The target is kynurenine formamidase (BNA7) from Scheffersomyces stipitis.

Target sequence: MSEKIVFYGKEQLQRIRIFNYSESNDKTLIVLHGGGWRDPRNSYNDFEDMANYILEEKKATNINIIGIDYRLSPFIKHPVHLIDVLTAFRYILENYKTGQLSIVGHSVGATLLLEILNYVEIIQTGLEQLETSEPSIEELQTLFDFISKNLTFKTMYFLDGIYDVRALLEEYPSYDFFVKSAFVSTVAIEEASQLSWKQHNEAFKIAVDKYEILHSLEDELLSLNQPKLFAKYLQDRKIECSFRTGNWGEHEQVYRSQAVSEHVLQNM

Starting nanobody (VHH) sequence: EVQLVESGGGLVQPGGSLRLSCAASGFTFDEYFMTWVRQAPGKGLEWVAVIIQDGEKQDYVDSVKGRFTISRDNAKKSLYLQMNSLRAEDTAVYYCARYGSMKELTFFDYRGQGTLVTVSS

Structure prediction before any mutation:
């Protein structure tokens, strides 16, 4: 596996790791870490074991693996994490032949996957709450135009995710310390949650062929309430999804599970 | 083993200044955000300031903005807090800490023993 690091922006965390790449590969797996929007111990390297399983142990051919890092709170706030992820995707798609894309998002990474589905409204509303001049309206529109034309997914894997932040805080009031670090206000939290969970019949902004929800029964930080809410949301929209559980370790161990890596490999 | 050792606390008059230092060892210092937290007598922990890995960005609790400056020297594996215009309400034990995550349910995963700052006439 490669240690190659590439920067899609000026800041240290605006970077990707190329675990491997060949332009002849017709599939690319993107891996997106969590860490409560704030934990610098979480990075694209969380997925080293998954990449090693796929590339070295199973010797899978025809697959690229690329990990995305993004800026962390409290130095930036929602929706800047999502803007970074989309900027990383633009960089990847401009500089690499990816073939068919799939993505794994863990914890807050799964939150970001949900937000990608309706990124325009989430980003516009979030930026209004920040009272910031960056990015400029022109820069933002250029990014949105690129993403709308070029970004689609074969499979999204949602791994031990957070989907409904309001429900999370009702179940675990003590989690407000990291949620408040990522959002400027309670209003911003409520609006982001409402926009992710739109009740309108509008199609998602990003095409996705398959939705895979994975949750470890041994996760000590998140109950099954979160993935059940998301599965029901997809079912209510008449979107087929797979919902799987297993004994895949604690919250920070699930992405190191060979069973999880095998499931990802088999369903790309 | 992670070790964080604070120094520079003491007794100071209102309006005075102090500079806290923290020596870090047992981990790759420049890979972590670093933070100061404090605990006033009879109160819970309060986050004070945080600094990014390369030192280029910082954030502060509102009550200390404009008076306190967090800094780091990665070559010396050291964290600093310059405290100016001190007030009686700044009286607390100050802890150097490594920035934490949702797993710790607090601001840090490791902290030092602390250094006492007393602001009093």

All structures and effects on binding described here are computed, not measured, and may be mistaken.

## Mutant 1: p.Tyr99Ala + p.Lys103Tyr

Both changes lie in the binder's CDR3 (numbering is sequential along each chain). Tyr99 hydrogen-bonds to target Arg38 and rests against Arg38 and Pro74, while Lys103 only grazes target Leu221 and Glu252.

The pair is predicted to be deleterious, so the starting design remains the parent sequence. The mutant cannot be placed reliably on the target. Losing the ring at position 99 may matter, but the two effects cannot be separated.

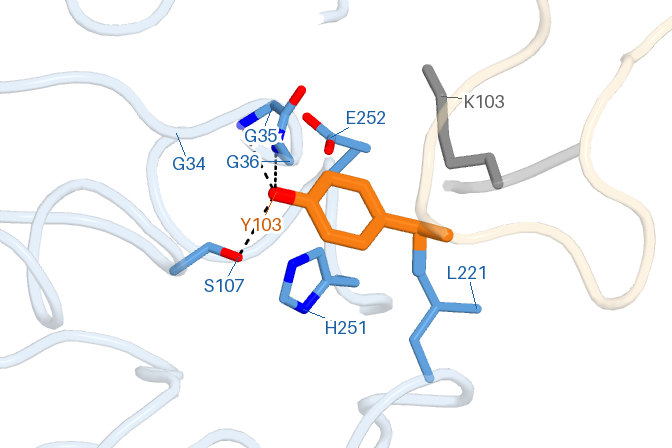
The p.Lys103Tyr change, with the old side chain in gray, the new one in orange, and target residues including Leu221, His251 and Glu252 in blue. Each close-up shows one of several predicted models, with close polar atoms joined by dashes; some don't hold up in repeat predictions, and the text doesn't count them.

## Mutant 2: p.Met102Asn + p.Asp109Trp

In CDR3, Met102 lies against target Tyr175, Phe178 and Leu221, and Asp109 forms a salt bridge with target Arg41.

By the model, this mutant is less likely to bind, and it is set aside. Its pose is also uncertain. A polar amide in a hydrophobic patch, the removal of a paired charge, or both could be responsible.

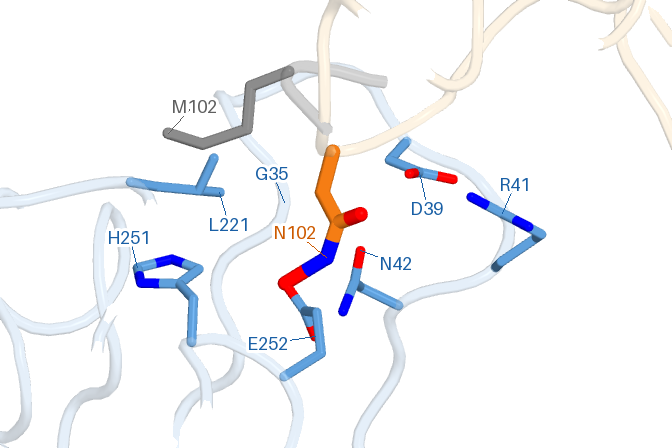
The p.Met102Asn change, with target residues including Gly35, Asp39, Leu221 and His251.

## Mutant 3: p.Gln58Thr + p.Tyr99Trp

Gln58 in CDR2 makes marginal contact with target Phe75, and Tyr99 in CDR3 engages target Arg38 and Pro74.

Together the changes are predicted to be beneficial, and both enter the parent sequence. Thr58 stays peripheral. Trp99 keeps both neighbours and hydrogen-bonds to the Arg38 backbone, although binder Ser101 loses its hydrogen bond to target Asp39. The larger ring may suit this surface, but neither change is tested alone.

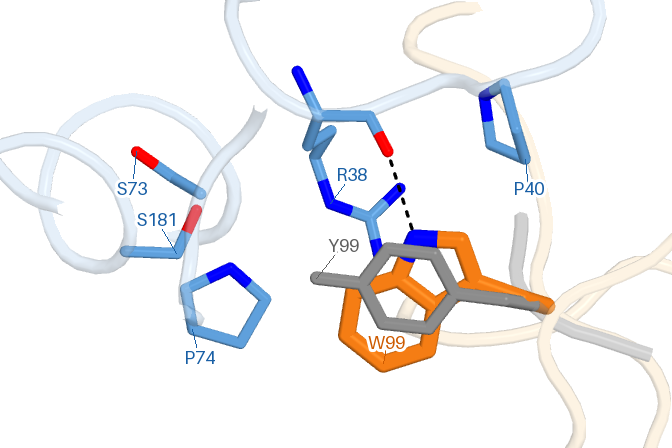
The p.Tyr99Trp change beside target Arg38, Pro40 and Pro74.

## Mutant 4: p.Phe107Tyr

Phe107 in CDR3 brushes target Arg38 and Phe177.

Adding a hydroxyl is predicted to be neutral, and the parent sequence stands. Tyr107 makes a backbone hydrogen bond to Arg38. Target Arg41 gains a hydrogen bond with binder Tyr32 but loses its salt bridge with binder Asp109, so gains and losses may cancel.

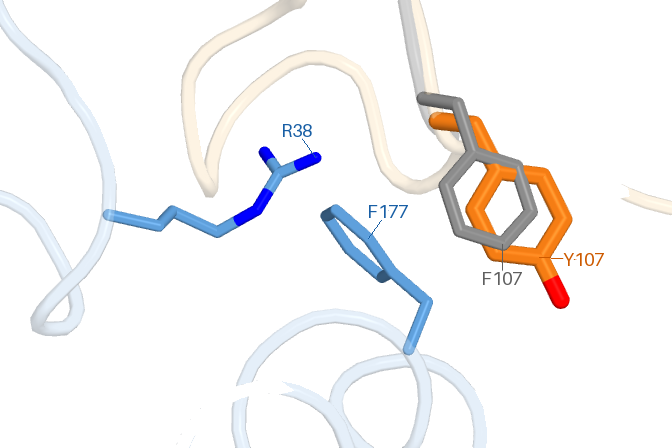
The p.Phe107Tyr change with target Arg38 and Phe177.

## Mutant 5: p.Asp59Ser

Asp59 in CDR2 sits against target Pro74.

The serine mutant is more likely to bind, by the model, and becomes the parent sequence. Ser59 touches both Pro74 and Phe75 of the target, and binder Trp99 gains a backbone hydrogen bond to target Arg41. A small, uncharged side chain probably suits this nonpolar patch better than a carboxylate, which is costly to shield from water.

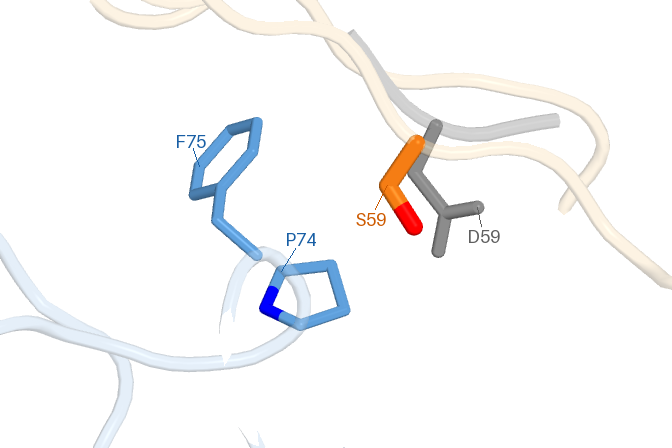
The p.Asp59Ser change next to target Pro74 and Phe75.

## Mutant 6: p.Gly100Glu

Gly100 in CDR3 hydrogen-bonds through its backbone to target Arg38.

The change is predicted to be strongly deleterious and is dropped. Glu100 keeps that bond and forms a salt bridge with target Arg41, but it also approaches the negatively charged target Asp39. Binder Trp99 loses its backbone bond to Arg41. Charge repulsion, or the loss of glycine's conformational freedom, may outweigh the new salt bridge.

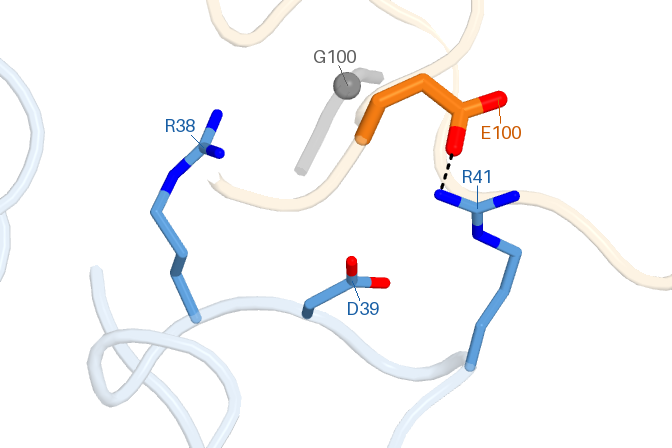
The p.Gly100Glu change among target Arg38, Asp39 and Arg41.

## Mutant 7: p.Met102Trp

In the current parent sequence, Met102 of CDR3 contacts target Phe178 and Leu221.

By the model, tryptophan makes the nanobody far more likely to bind, and it is carried forward. Trp102 retains those contacts, reaches target Gly35, Gly36, Tyr175 and His251, and makes a backbone hydrogen bond to target Asp39. Binder Ser59 and Ser101 gain hydrogen bonds to the target's Pro74 backbone and Asp39, respectively. The indole probably fills a pocket that methionine only partly occupies, more than offsetting the bonds that binder Trp99 and Asp109 lose with target Arg41.

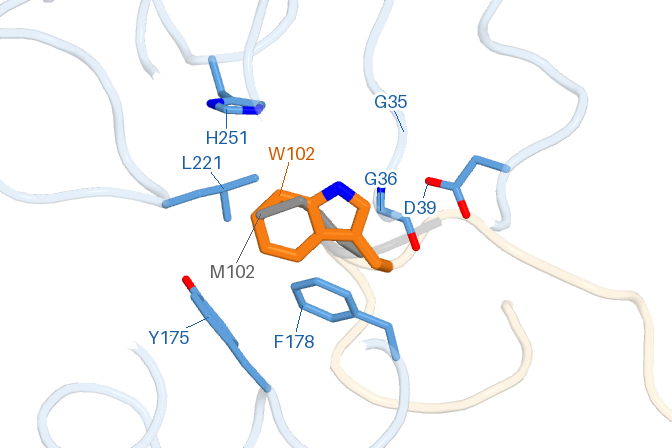
The p.Met102Trp change with target Gly35, Gly36, Asp39, Tyr175, Phe178, Leu221 and His251.

## Mutant 8: p.Ile52Asp

Ile52 in CDR2 leans on target Phe75.

Aspartate is predicted to be neutral here and is not kept. It still touches Phe75, while binder Ser59 loses its hydrogen bond to target Pro74. This contact apparently does not require a hydrophobic side chain.

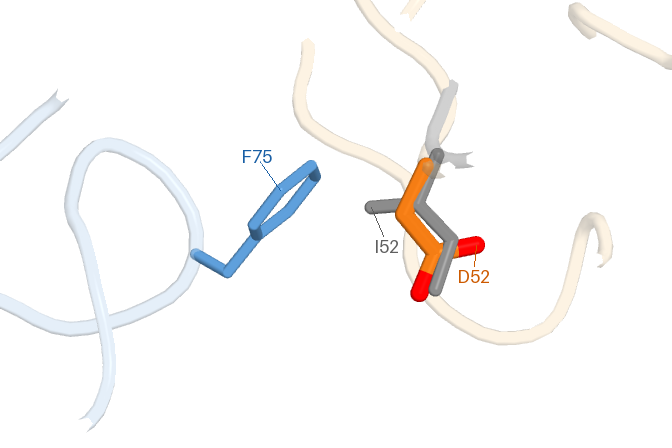
The p.Ile52Asp change beside target Phe75.

## Mutant 9: p.Ile52His

Histidine now replaces the same isoleucine next to target Phe75.

The mutant is about as likely to bind as the parent sequence, by the model, so Ile52 stays. His52 maintains the Phe75 contact. Binder Lys103 gains a salt bridge to target Asp39 and a hydrogen bond to target Asn42, perhaps balancing contacts that binder Trp47 and Ser59 lose around target Pro74 and Phe75.

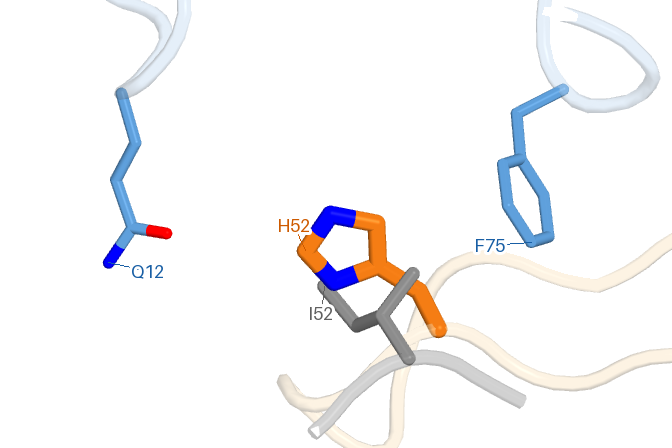
The p.Ile52His change with target Gln12 and Phe75.

## Mutant 10: p.Ile52Asn

This change swaps Ile52, still against target Phe75, for an amide of similar size.

The predicted effect is neutral, leaving the parent sequence unchanged. Asn52 meets Phe75, and no other contacts shift. Tolerance of such different side chains suggests that position 52 is not very selective.

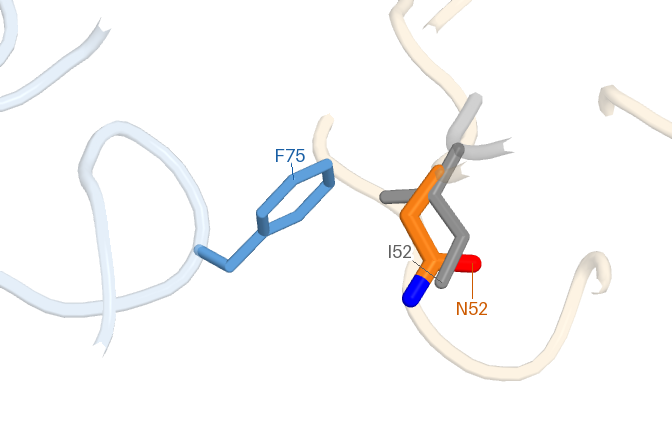
The p.Ile52Asn change next to target Phe75.

## Mutant 11: p.Phe107Trp

By this stage, Phe107 in CDR3 lies against target Phe177 and has a backbone hydrogen bond to target Arg38.

Tryptophan is predicted to be slightly beneficial and joins the parent sequence. Its contacts are the same, so they do not explain the gain, though a broader ring may cover Phe177 a little better.

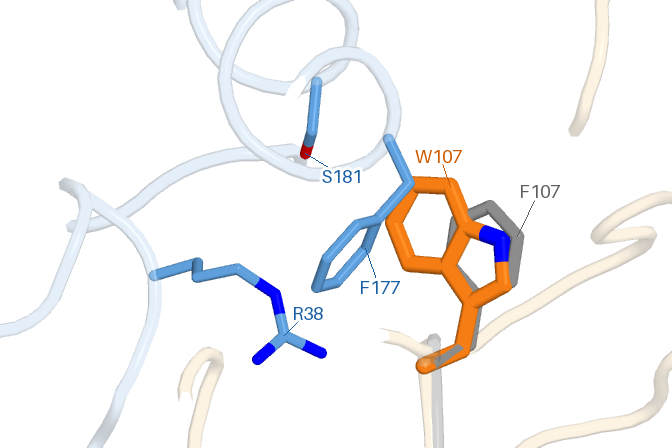
The p.Phe107Trp change with target Arg38, Phe177 and Ser181.

## Mutant 12: p.Phe33Pro

Phe33 in CDR1 touches both Pro40 and Phe75 of the target.

With proline, the model finds the nanobody less likely to bind, and the change is discarded. Pro33 reaches only Pro40, and binder Trp47 and Ser59 lose contacts around target Pro74 and Phe75. Proline is probably too short to span the site and may also constrain the loop.

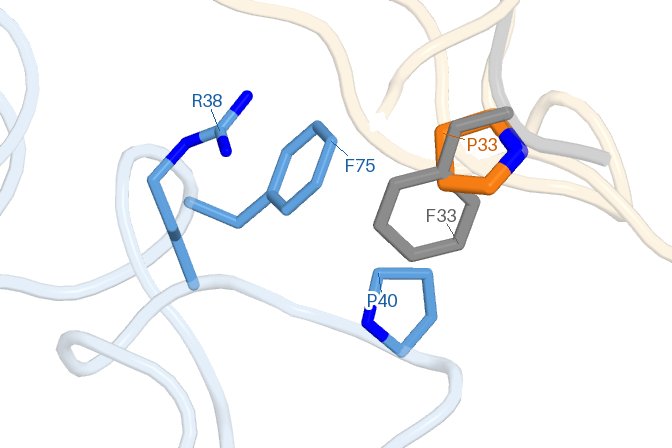
The p.Phe33Pro change with target Arg38, Pro40 and Phe75.

## Mutant 13: p.Phe33Tyr

Here the binder's Phe33 ring, in contact with target Pro40 and Phe75, gains a hydroxyl.

This is predicted to be beneficial, and the mutant becomes the parent sequence. Tyr33 preserves both contacts, consistent with a preference for an aromatic ring. No new hydrogen bond appears, so its advantage over phenylalanine is unexplained.

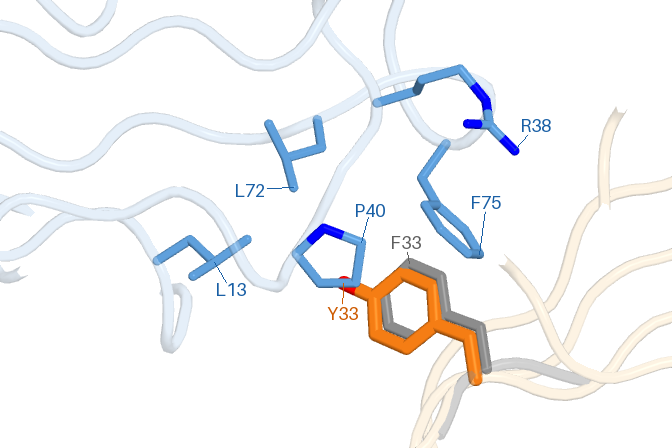
The p.Phe33Tyr change amid target Leu13, Arg38, Pro40, Leu72 and Phe75.

## Mutant 14: p.Ser59Ile

Ser59 in CDR2 nestles against target Pro74 and Phe75 and hydrogen-bonds to the Pro74 backbone.

A strongly deleterious effect is predicted, so serine is retained. Ile59 touches both residues but lacks the hydrogen bond, and binder Trp47 and Val50 lose contact with Pro74. The branched side chain probably crowds its neighbours as well as removing a useful hydroxyl.

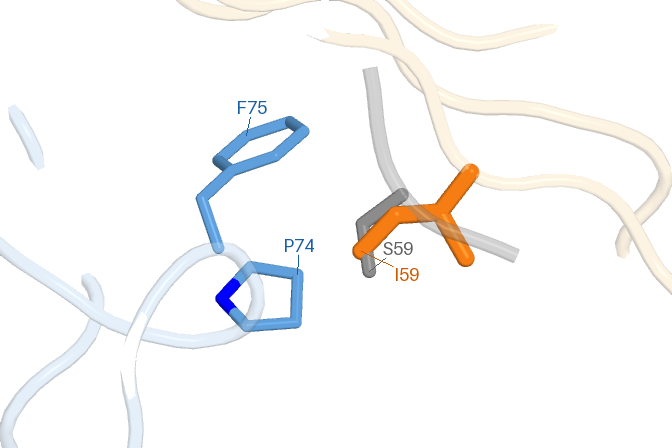
The p.Ser59Ile change beside target Pro74 and Phe75.

## What the predictions favor

The best design is mutant 13, which the model finds far more likely to bind than the starting nanobody. It carries p.Phe33Tyr + p.Gln58Thr + p.Asp59Ser + p.Tyr99Trp + p.Met102Trp + p.Phe107Trp, and its interface is predicted with confidence.

Final sequence: EVQLVESGGGLVQPGGSLRLSCAASGFTFDEYYMTWVRQAPGKGLEWVAVIIQDGEKTSYVDSVKGRFTISRDNAKKSLYLQMNSLRAEDTAVYYCARWGSWKELTWFDYRGQGTLVTVSS

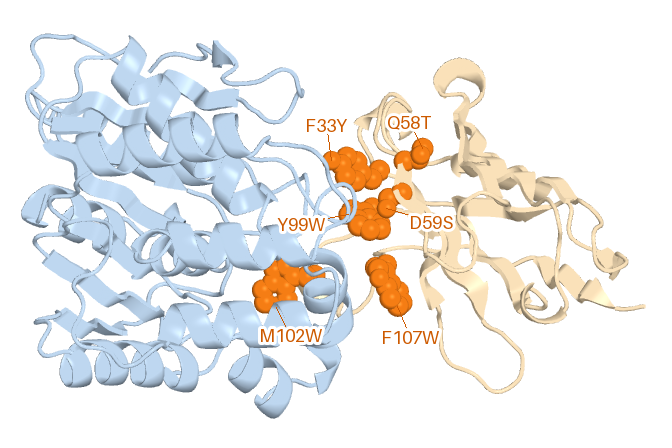
The whole final complex, with the target in pale blue, the binder in pale orange, and side chains that differ from the start as orange spheres.

The predictions favor large aromatic side chains in the binder's CDR3. Trp102 brings the largest gain, at the site lined by target Gly35, Gly36, Tyr175, Phe178, Leu221 and His251. Trp107 adds a little against target Phe177. Trp99 lies across target Arg38, Pro40 and Pro74, although its benefit is seen only together with binder Thr58.

Around target Pro74 and Phe75, the preferred binder has an aromatic ring at position 33, with tyrosine the best of those tried, and a small hydrogen-bonding serine at position 59. Position 52 accepts varied side chains. The predictions argue against proline at 33, a bulky branched or acidic residue at 59, and glutamate in place of binder Gly100 beside target Asp39.